Engineer: The target is the molybdopterin synthase sulfur carrier subunit from Acidobacteriota: MDRRGDRGSRQRRGAPCGNGTRVHVTVRLFARLREIAGAAELSRQLPDDATAGDAWNALAMEYPGLADYARSVSCAVNETYSRFTTRLHDGDEVAFLPPVSGG

The starting minibinder is: SPSLPEEVREAYERLKKKFPGVNTDFSGLTRSEMRTMTRMVMKQMEKEGVPSFLGVTPEFLERLAREIDEFSDEDFAVVKKLLEILYYIFFRPQ

Here is the predicted structure of the unmutated complex.
């Protein structure tokens, strides 16, 4: 455990090792992103403080071809366009969409 | 009164005229993906207080999302082109 917050004077906490509390999210990958991952829909468990960006980063580590889109991908949480800082909750659906350009 | 596919074609022609160079990495979008994208655009229009954009309204988009599975493959291809332009308009990176 990297934290030394244990702790004669502090409330005893459950061990942080093993990522105690988790949220289950559905990830949806659109178009080219679906092709890179080989799946349109993925189920993932993330820490309970995870954001949409955390979900993306975990997928980009798992599927390196996604990393090429990191600066341009958009996301939606439960069909609402969302910032990557948006906190995820259990049962949420997170969609990632590839870039679009004009000209 | 035009059918929904006719309304889609008319909207696409208006938008294409105004935004002729839209390119997307949306190859092979499925109907489920298009439904989600349609609802995202609809919700963004409502959030920004835009009741209409070149004749496209939230009400039109709701009908489109509901009926996405009812389009022929030929008509669905036009829906895809329309939504790609709308996505560019409302969600392009700045």
């Amino acid at each position: 455990m990297d934290r030394r917050g244990d702790r004669g004077s502090r409330q005893r906490r459950g061990a942080p090792c093993g990522n105690g509390t988790r949220v289950h999210v559905t990830v949806r990958l659109f178009a080219r992103l679906r092709e890179i991952a080989g799946a349109a829909e993925l189920s993932r468990q993330l820490p309970d403080d995870a954001t949409a960006g955390d979900a993306w980063n975990a997928l980009a580590m798992e599927y390196p071809g996604l990393a090429d889109y990191a600066r341009s991908v958009s996301c939606a949480v439960n069909e609402t366009y969302s910032r990557f800082t948006t906190r995820l909750h259990d049962g949420d659906e997170v969609a990632f969409l590839p870039p679009v350009s004009g000209g | 009164s035009p059918s929904l596919p006719e309304e889609v074609r008319e909207a696409y022609e208006r938008l294409k005229k105004k935004f002729p160079g839209v390119n997307t990495d949306f190859s092979g979008l499925t109907r489920s993906e298009m439904r989600t994208m349609t609802r995202m655009v609809m919700k963004q229009m409502e959030k920004e207080g835009v009741p209409s954009f070149l004749g496209v309204t939230p009400e039109f988009l709701e009908r489109l999302a509901r009926e996405i599975d009812e389009f022929s493959d030929e008509d669905f291809a036009v829906v895809k082109k329309l939504l790609e332009i709308l996505y560019y308009i409302f969600f392009r990176p700045q």

All structures and effects here come from computation, not experiment.

The first swap is E33→M, in the binder's second helix. E33 rests against target F30, hydrogen-bonds to the backbone of A31 and forms a salt bridge with R34. Does the swap weaken predicted binding?

Analyst: Yes, greatly. The variant has no reliable modelled placement on the target. Methionine can offer a greasy surface, but it probably cannot replace the carboxylate's polar interactions.

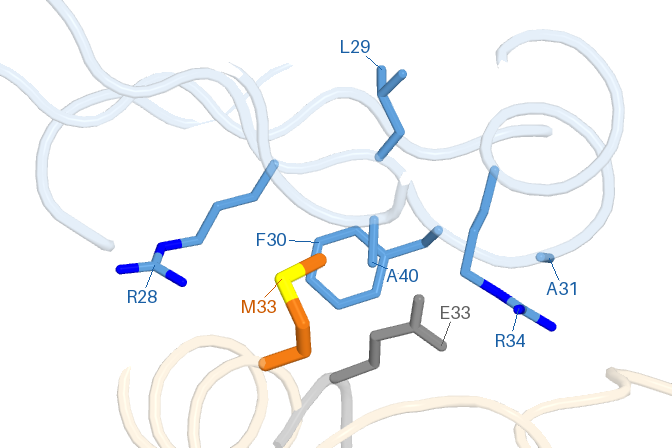
E33→M near target F30, A31 and R34, with the old side chain gray, the new one orange and target residues blue. In every panel, a dashed line is a polar contact in that particular model; the text follows the consensus of the predictions, so the two can differ.

Engineer: Binder K43, in the same helix, lies against target E79. Rate K43→Y: helps, hurts, or neutral?

Analyst: It hurts predicted binding badly, and no dependable complex emerges. A flexible, positive lysine plausibly suits that acidic loop residue better than a bulky ring does. The starting design remains the running best.

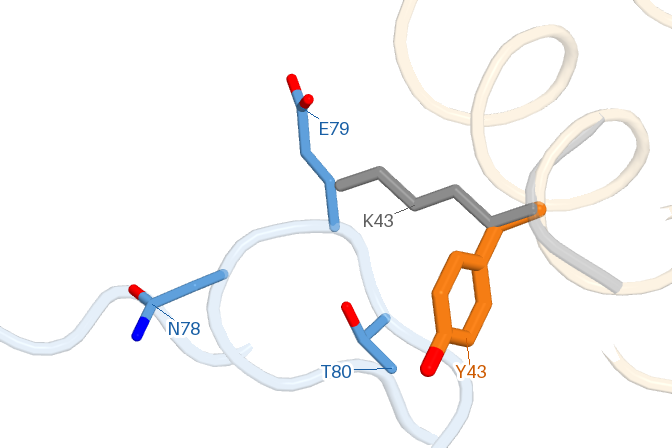
K43→Y laid onto the earlier design's pose, beside target N78, E79 and T80.

Engineer: F91, in the binder's fourth helix, touches target Y81. Does F91→I retain, exceed, or fall short of the running best's predicted binding?

Analyst: It exceeds it, so I91 is carried forward. Isoleucine still meets Y81. Elsewhere, binder Q44 gains contact with Y81, binder S32 hydrogen-bonds to target R28, and the backbone of binder R92 bonds to target S74. The smaller side chain may let its neighbors settle closer.

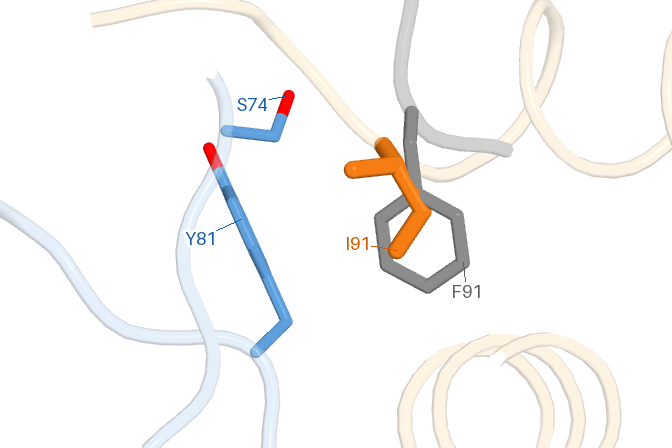
F91→I with target S74 and Y81.

Engineer: Before I put I91→W on the order sheet, does replacing that isoleucine beside target Y81 hurt?

Analyst: Yes, predicted binding suffers. Tryptophan reaches Y81 too, but binder Q44 no longer does, and binder D25 and K43 lose their hydrogen bonds to the target backbone at P99 and N78. Both aromatics trail isoleucine, which suggests that this spot prefers something compact.

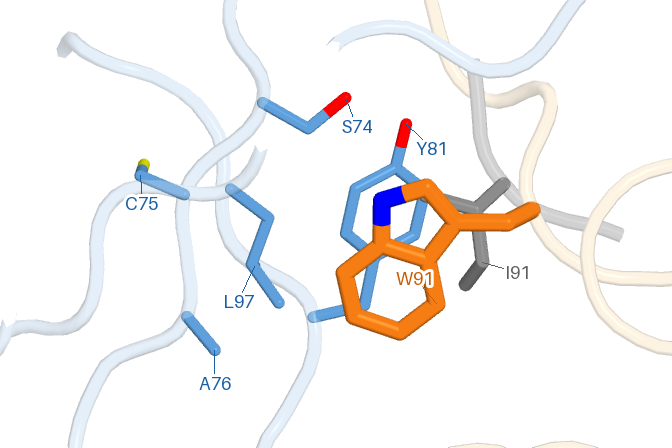
I91→W among target S74, A76, Y81 and L97.

Engineer: Binder Y88, also in the fourth helix, lies along target V100, S101 and G102. Verdict on Y88→V?

Analyst: Detrimental, by prediction. Valine reaches only V100, and binder S32, Q44 and Q94 lose their respective contacts with target R28, Y81 and V73. Tyrosine's length probably lets it cover more of the target's tail.

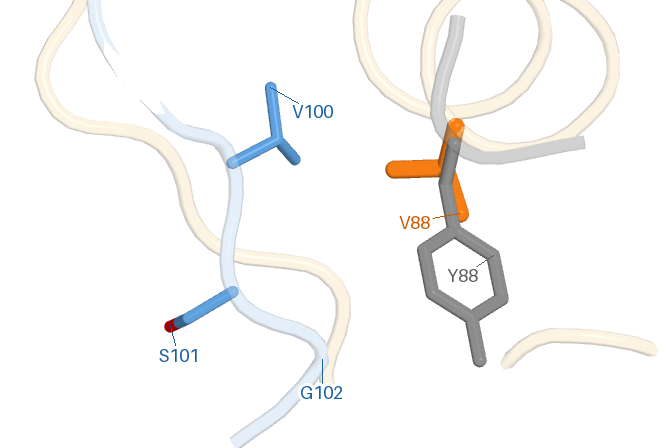
Y88→V alongside target V100, S101 and G102.

Engineer: Back at binder E33, with its links to target F30, A31 and R34, does E33→Q weaken binding?

Analyst: Yes, the predicted loss is large, with no trustworthy bound arrangement. Glutamine has nearly glutamate's shape and can still hydrogen-bond, so the missing negative charge opposite R34 is the likely cause.

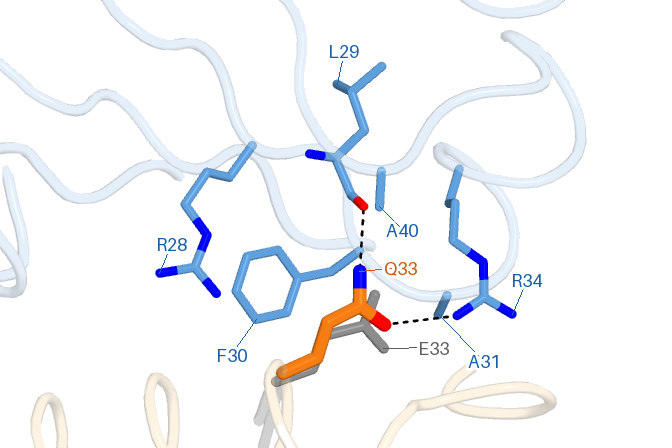
E33→Q with target F30, A31 and R34.

Engineer: M37, in the binder's second helix, contacts target L97. Does M37→W help, hurt, or make no difference?

Analyst: It hurts modelled binding severely. Tryptophan touches target F30 as well as L97, but the binder shifts. Although its N23 picks up target G102, its G21, D25 and F26 lose their holds on G103, P99 and P98. The large ring may be levering the binder out of position.

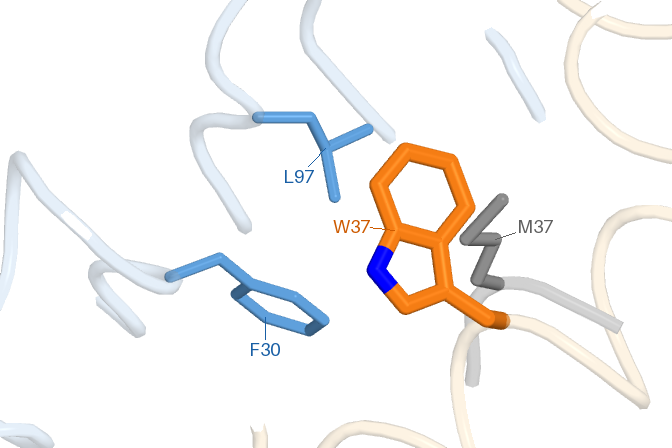
M37→W against target F30 and L97.

Engineer: E33→R replaces the binder glutamate facing target F30, A31 and R34. Does it match, beat, or fall short of the running best?

Analyst: It falls far short in the predictions, which find no convincing way to seat it. Arginine would put a positive charge near R34, presumably turning attraction into repulsion.

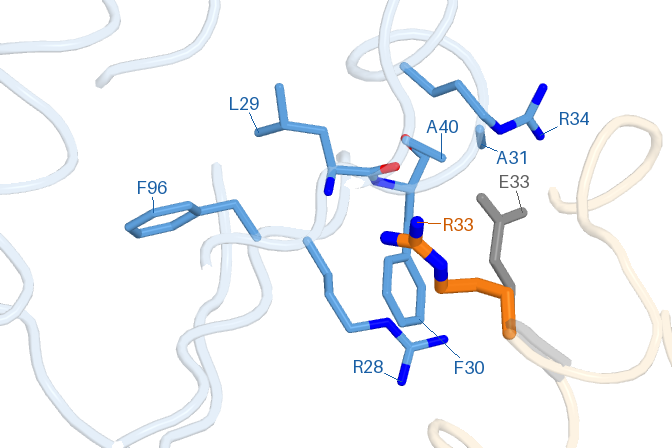
E33→R laid onto the earlier design's pose, near target F30, A31 and R34.

Engineer: R92, in the binder's fourth helix, hydrogen-bonds through its backbone to target S74 and Y81. Before I order R92→L, does it hurt binding?

Analyst: No, it is predicted to help a great deal, and L92 joins I91 in the running best. Leucine only grazes target V100 and S101, but the binder repositions. Its backbone pairing with the target's tail changes: G21 with G103, N23 with S101 and D25 with P99 give way to N23 with G102 and D25 with V100. The backbone of binder S32 also bonds to target R28. The gain may owe more to this new register than to leucine's own contacts.

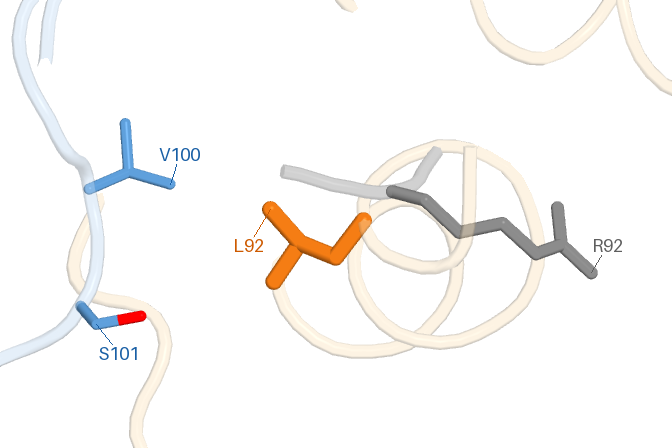
R92→L near target V100 and S101, with the old binder laid onto the new pose.

Engineer: G28, in a binder loop, just brushes target R34. What is the verdict on G28→D?

Analyst: Neutral in the predictions, so glycine stays. Aspartate hydrogen-bonds to R34 through its backbone, which needs no particular side chain. That may be why the added charge brings nothing.

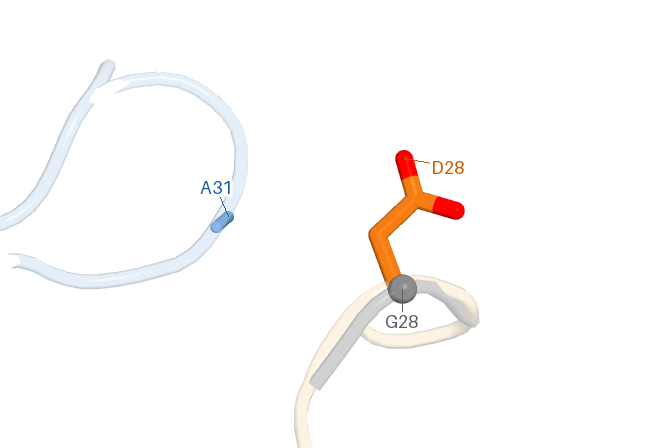
G28→D beside target A31.

Engineer: Binder L92 has only that glancing contact with target V100 and S101. Does L92→V weaken binding?

Analyst: Yes, predicted binding drops sharply. Valine skims V100 alone, and binder Q94 loses target Y81. Those small changes hardly explain so large a drop, though valine's poorer fit in helices could contribute.

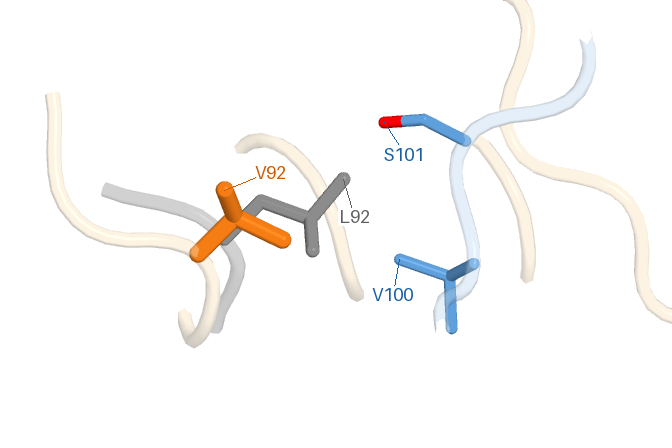
L92→V with target V100 and S101.

Engineer: How do you rate E33→Y, at the binder glutamate that meets target F30, A31 and R34?

Analyst: It hurts computed binding heavily and leaves the binder's position uncertain. A ring might in principle stack with F30, but it cannot supply the charge that R34 seems to require.

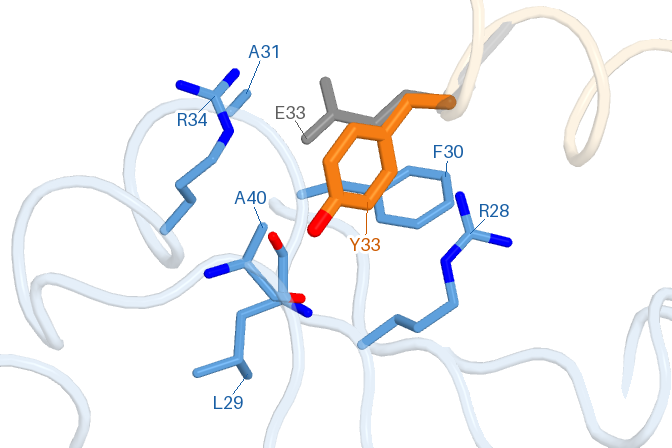
E33→Y laid onto the earlier design's pose, by target F30, A31 and R34.

Engineer: Y87, in the binder's fourth helix, sits against target V100. Does Y87→F retain, exceed, or fall short of the running best's binding?

Analyst: It is predicted to fall far short. The ring now meets target L97, while binder L92 settles against V100. Binder N23 loses its backbone bond to target G102, and binder Q94 leaves Y81. Only a hydroxyl is removed, and it bonds to target S74 in the starting design, so it may help orient the ring.

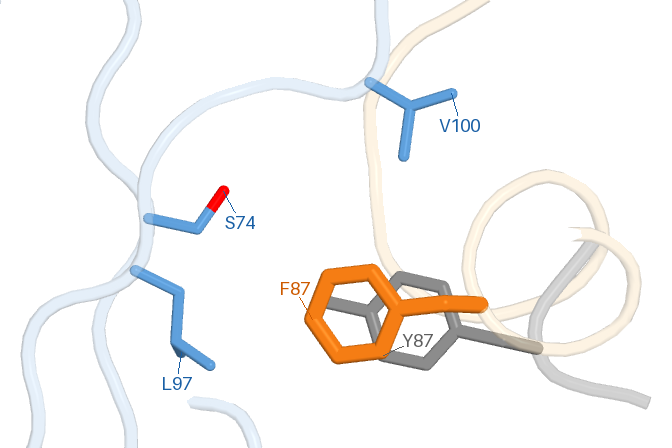
Y87→F among target S74, L97 and V100.

Engineer: Binder loop residue L29 makes faint contact with target A31. Before L29→F goes on the order sheet, does it hurt?

Analyst: No, it improves predicted binding, and F29 enters the running best. Phenylalanine reaches target F30, A31, P98 and V100. Bridging these nonpolar residues apparently outweighs losing the backbone bond between binder N23 and target G102.

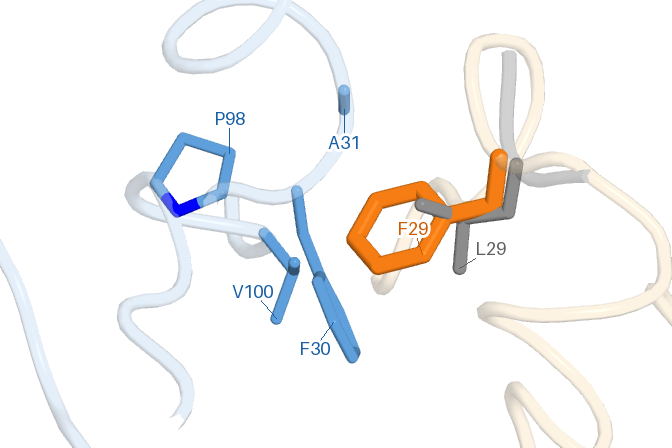
L29→F with target F30, A31, P98 and V100.

Engineer: Q94, at the binder's C-terminus, leans on target Y81. Verdict on Q94→L?

Analyst: Neutral as modelled, so Q94 stays. Leucine also lies against Y81, suggesting that either side chain can provide that contact. A salt bridge appears between binder R39 and target E79, without a clear benefit.

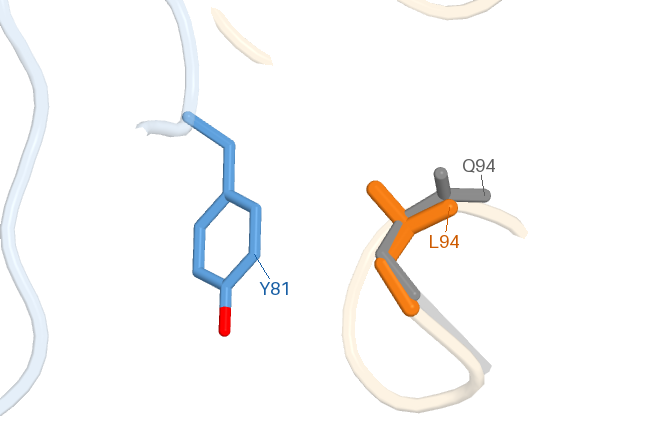
Q94→L next to target Y81.

Engineer: Does E33→I weaken binding where the binder's glutamate engages target F30, A31 and R34?

Analyst: Yes, by a wide predicted margin, and no credible docking results. Like the other replacements here, isoleucine lacks the carboxylate that appears to anchor the binder.

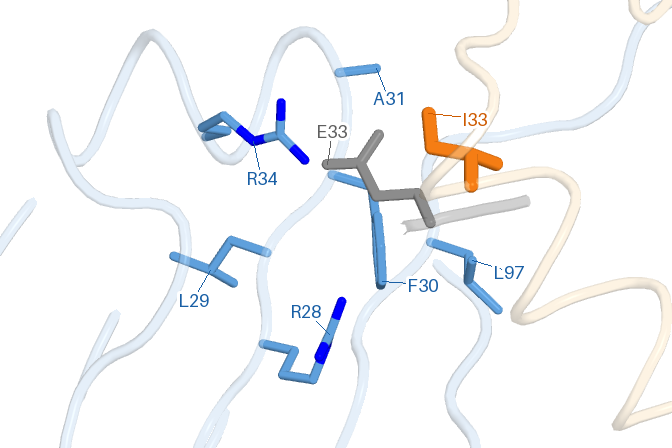
E33→I near target F30, A31 and R34.

Engineer: R39, in the binder's second helix, rests on target E79. Rate R39→N: helps, hurts, or neutral?

Analyst: Neutral for predicted binding, so R39 is kept. Asparagine still touches E79 and adds a hydrogen bond to it, perhaps offsetting the lost positive charge.

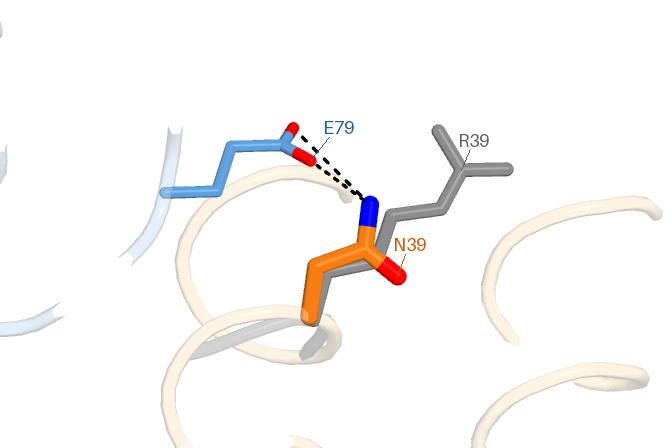
R39→N beside target E79.

Engineer: Which design ranks highest overall?

Analyst: The one combining F91→I, R92→L and L29→F, which has a confidently modelled interface and is predicted to bind far better than the start: SPSLPEEVREAYERLKKKFPGVNTDFSGFTRSEMRTMTRMVMKQMEKEGVPSFLGVTPEFLERLAREIDEFSDEDFAVVKKLLEILYYIFILPQ

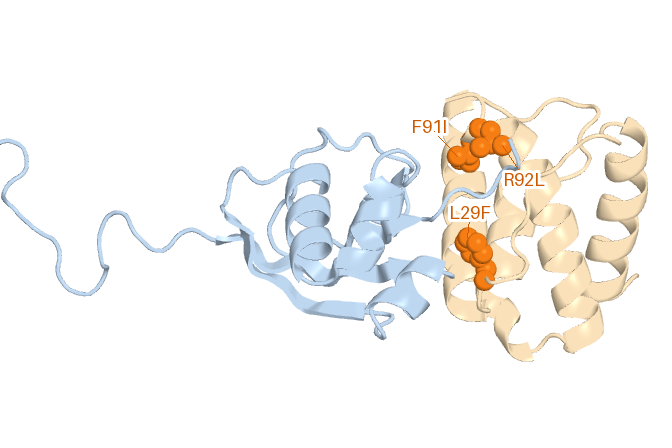
The whole final complex, with the target pale blue, the binder pale orange and side chains that differ from the start as orange spheres.

Engineer: What does this target want from a binder?

Analyst: Above all, the predictions favor glutamate at binder position 33, facing target R34 and the backbone of A31. Nearby, they favor phenylalanine at 29, bridging target F30 and the tail. Binder M37 and M40 lie against the target's strands, though M40 is never varied, and binder K43 meets the loop at E79.

In the binder's fourth helix, they prefer tyrosines at 87 and 88, compact isoleucine at 91 against target Y81, and leucine at 92, which accompanies backbone pairing between binder D25 and target V100. Binder positions 28, 39 and 94 each tolerate the one alternative tried.

They argue against removing the negative charge at 33, putting tryptophan at 37 or 91 or tyrosine at 43, dropping the hydroxyl at 87, and shortening 88 or 92 to valine.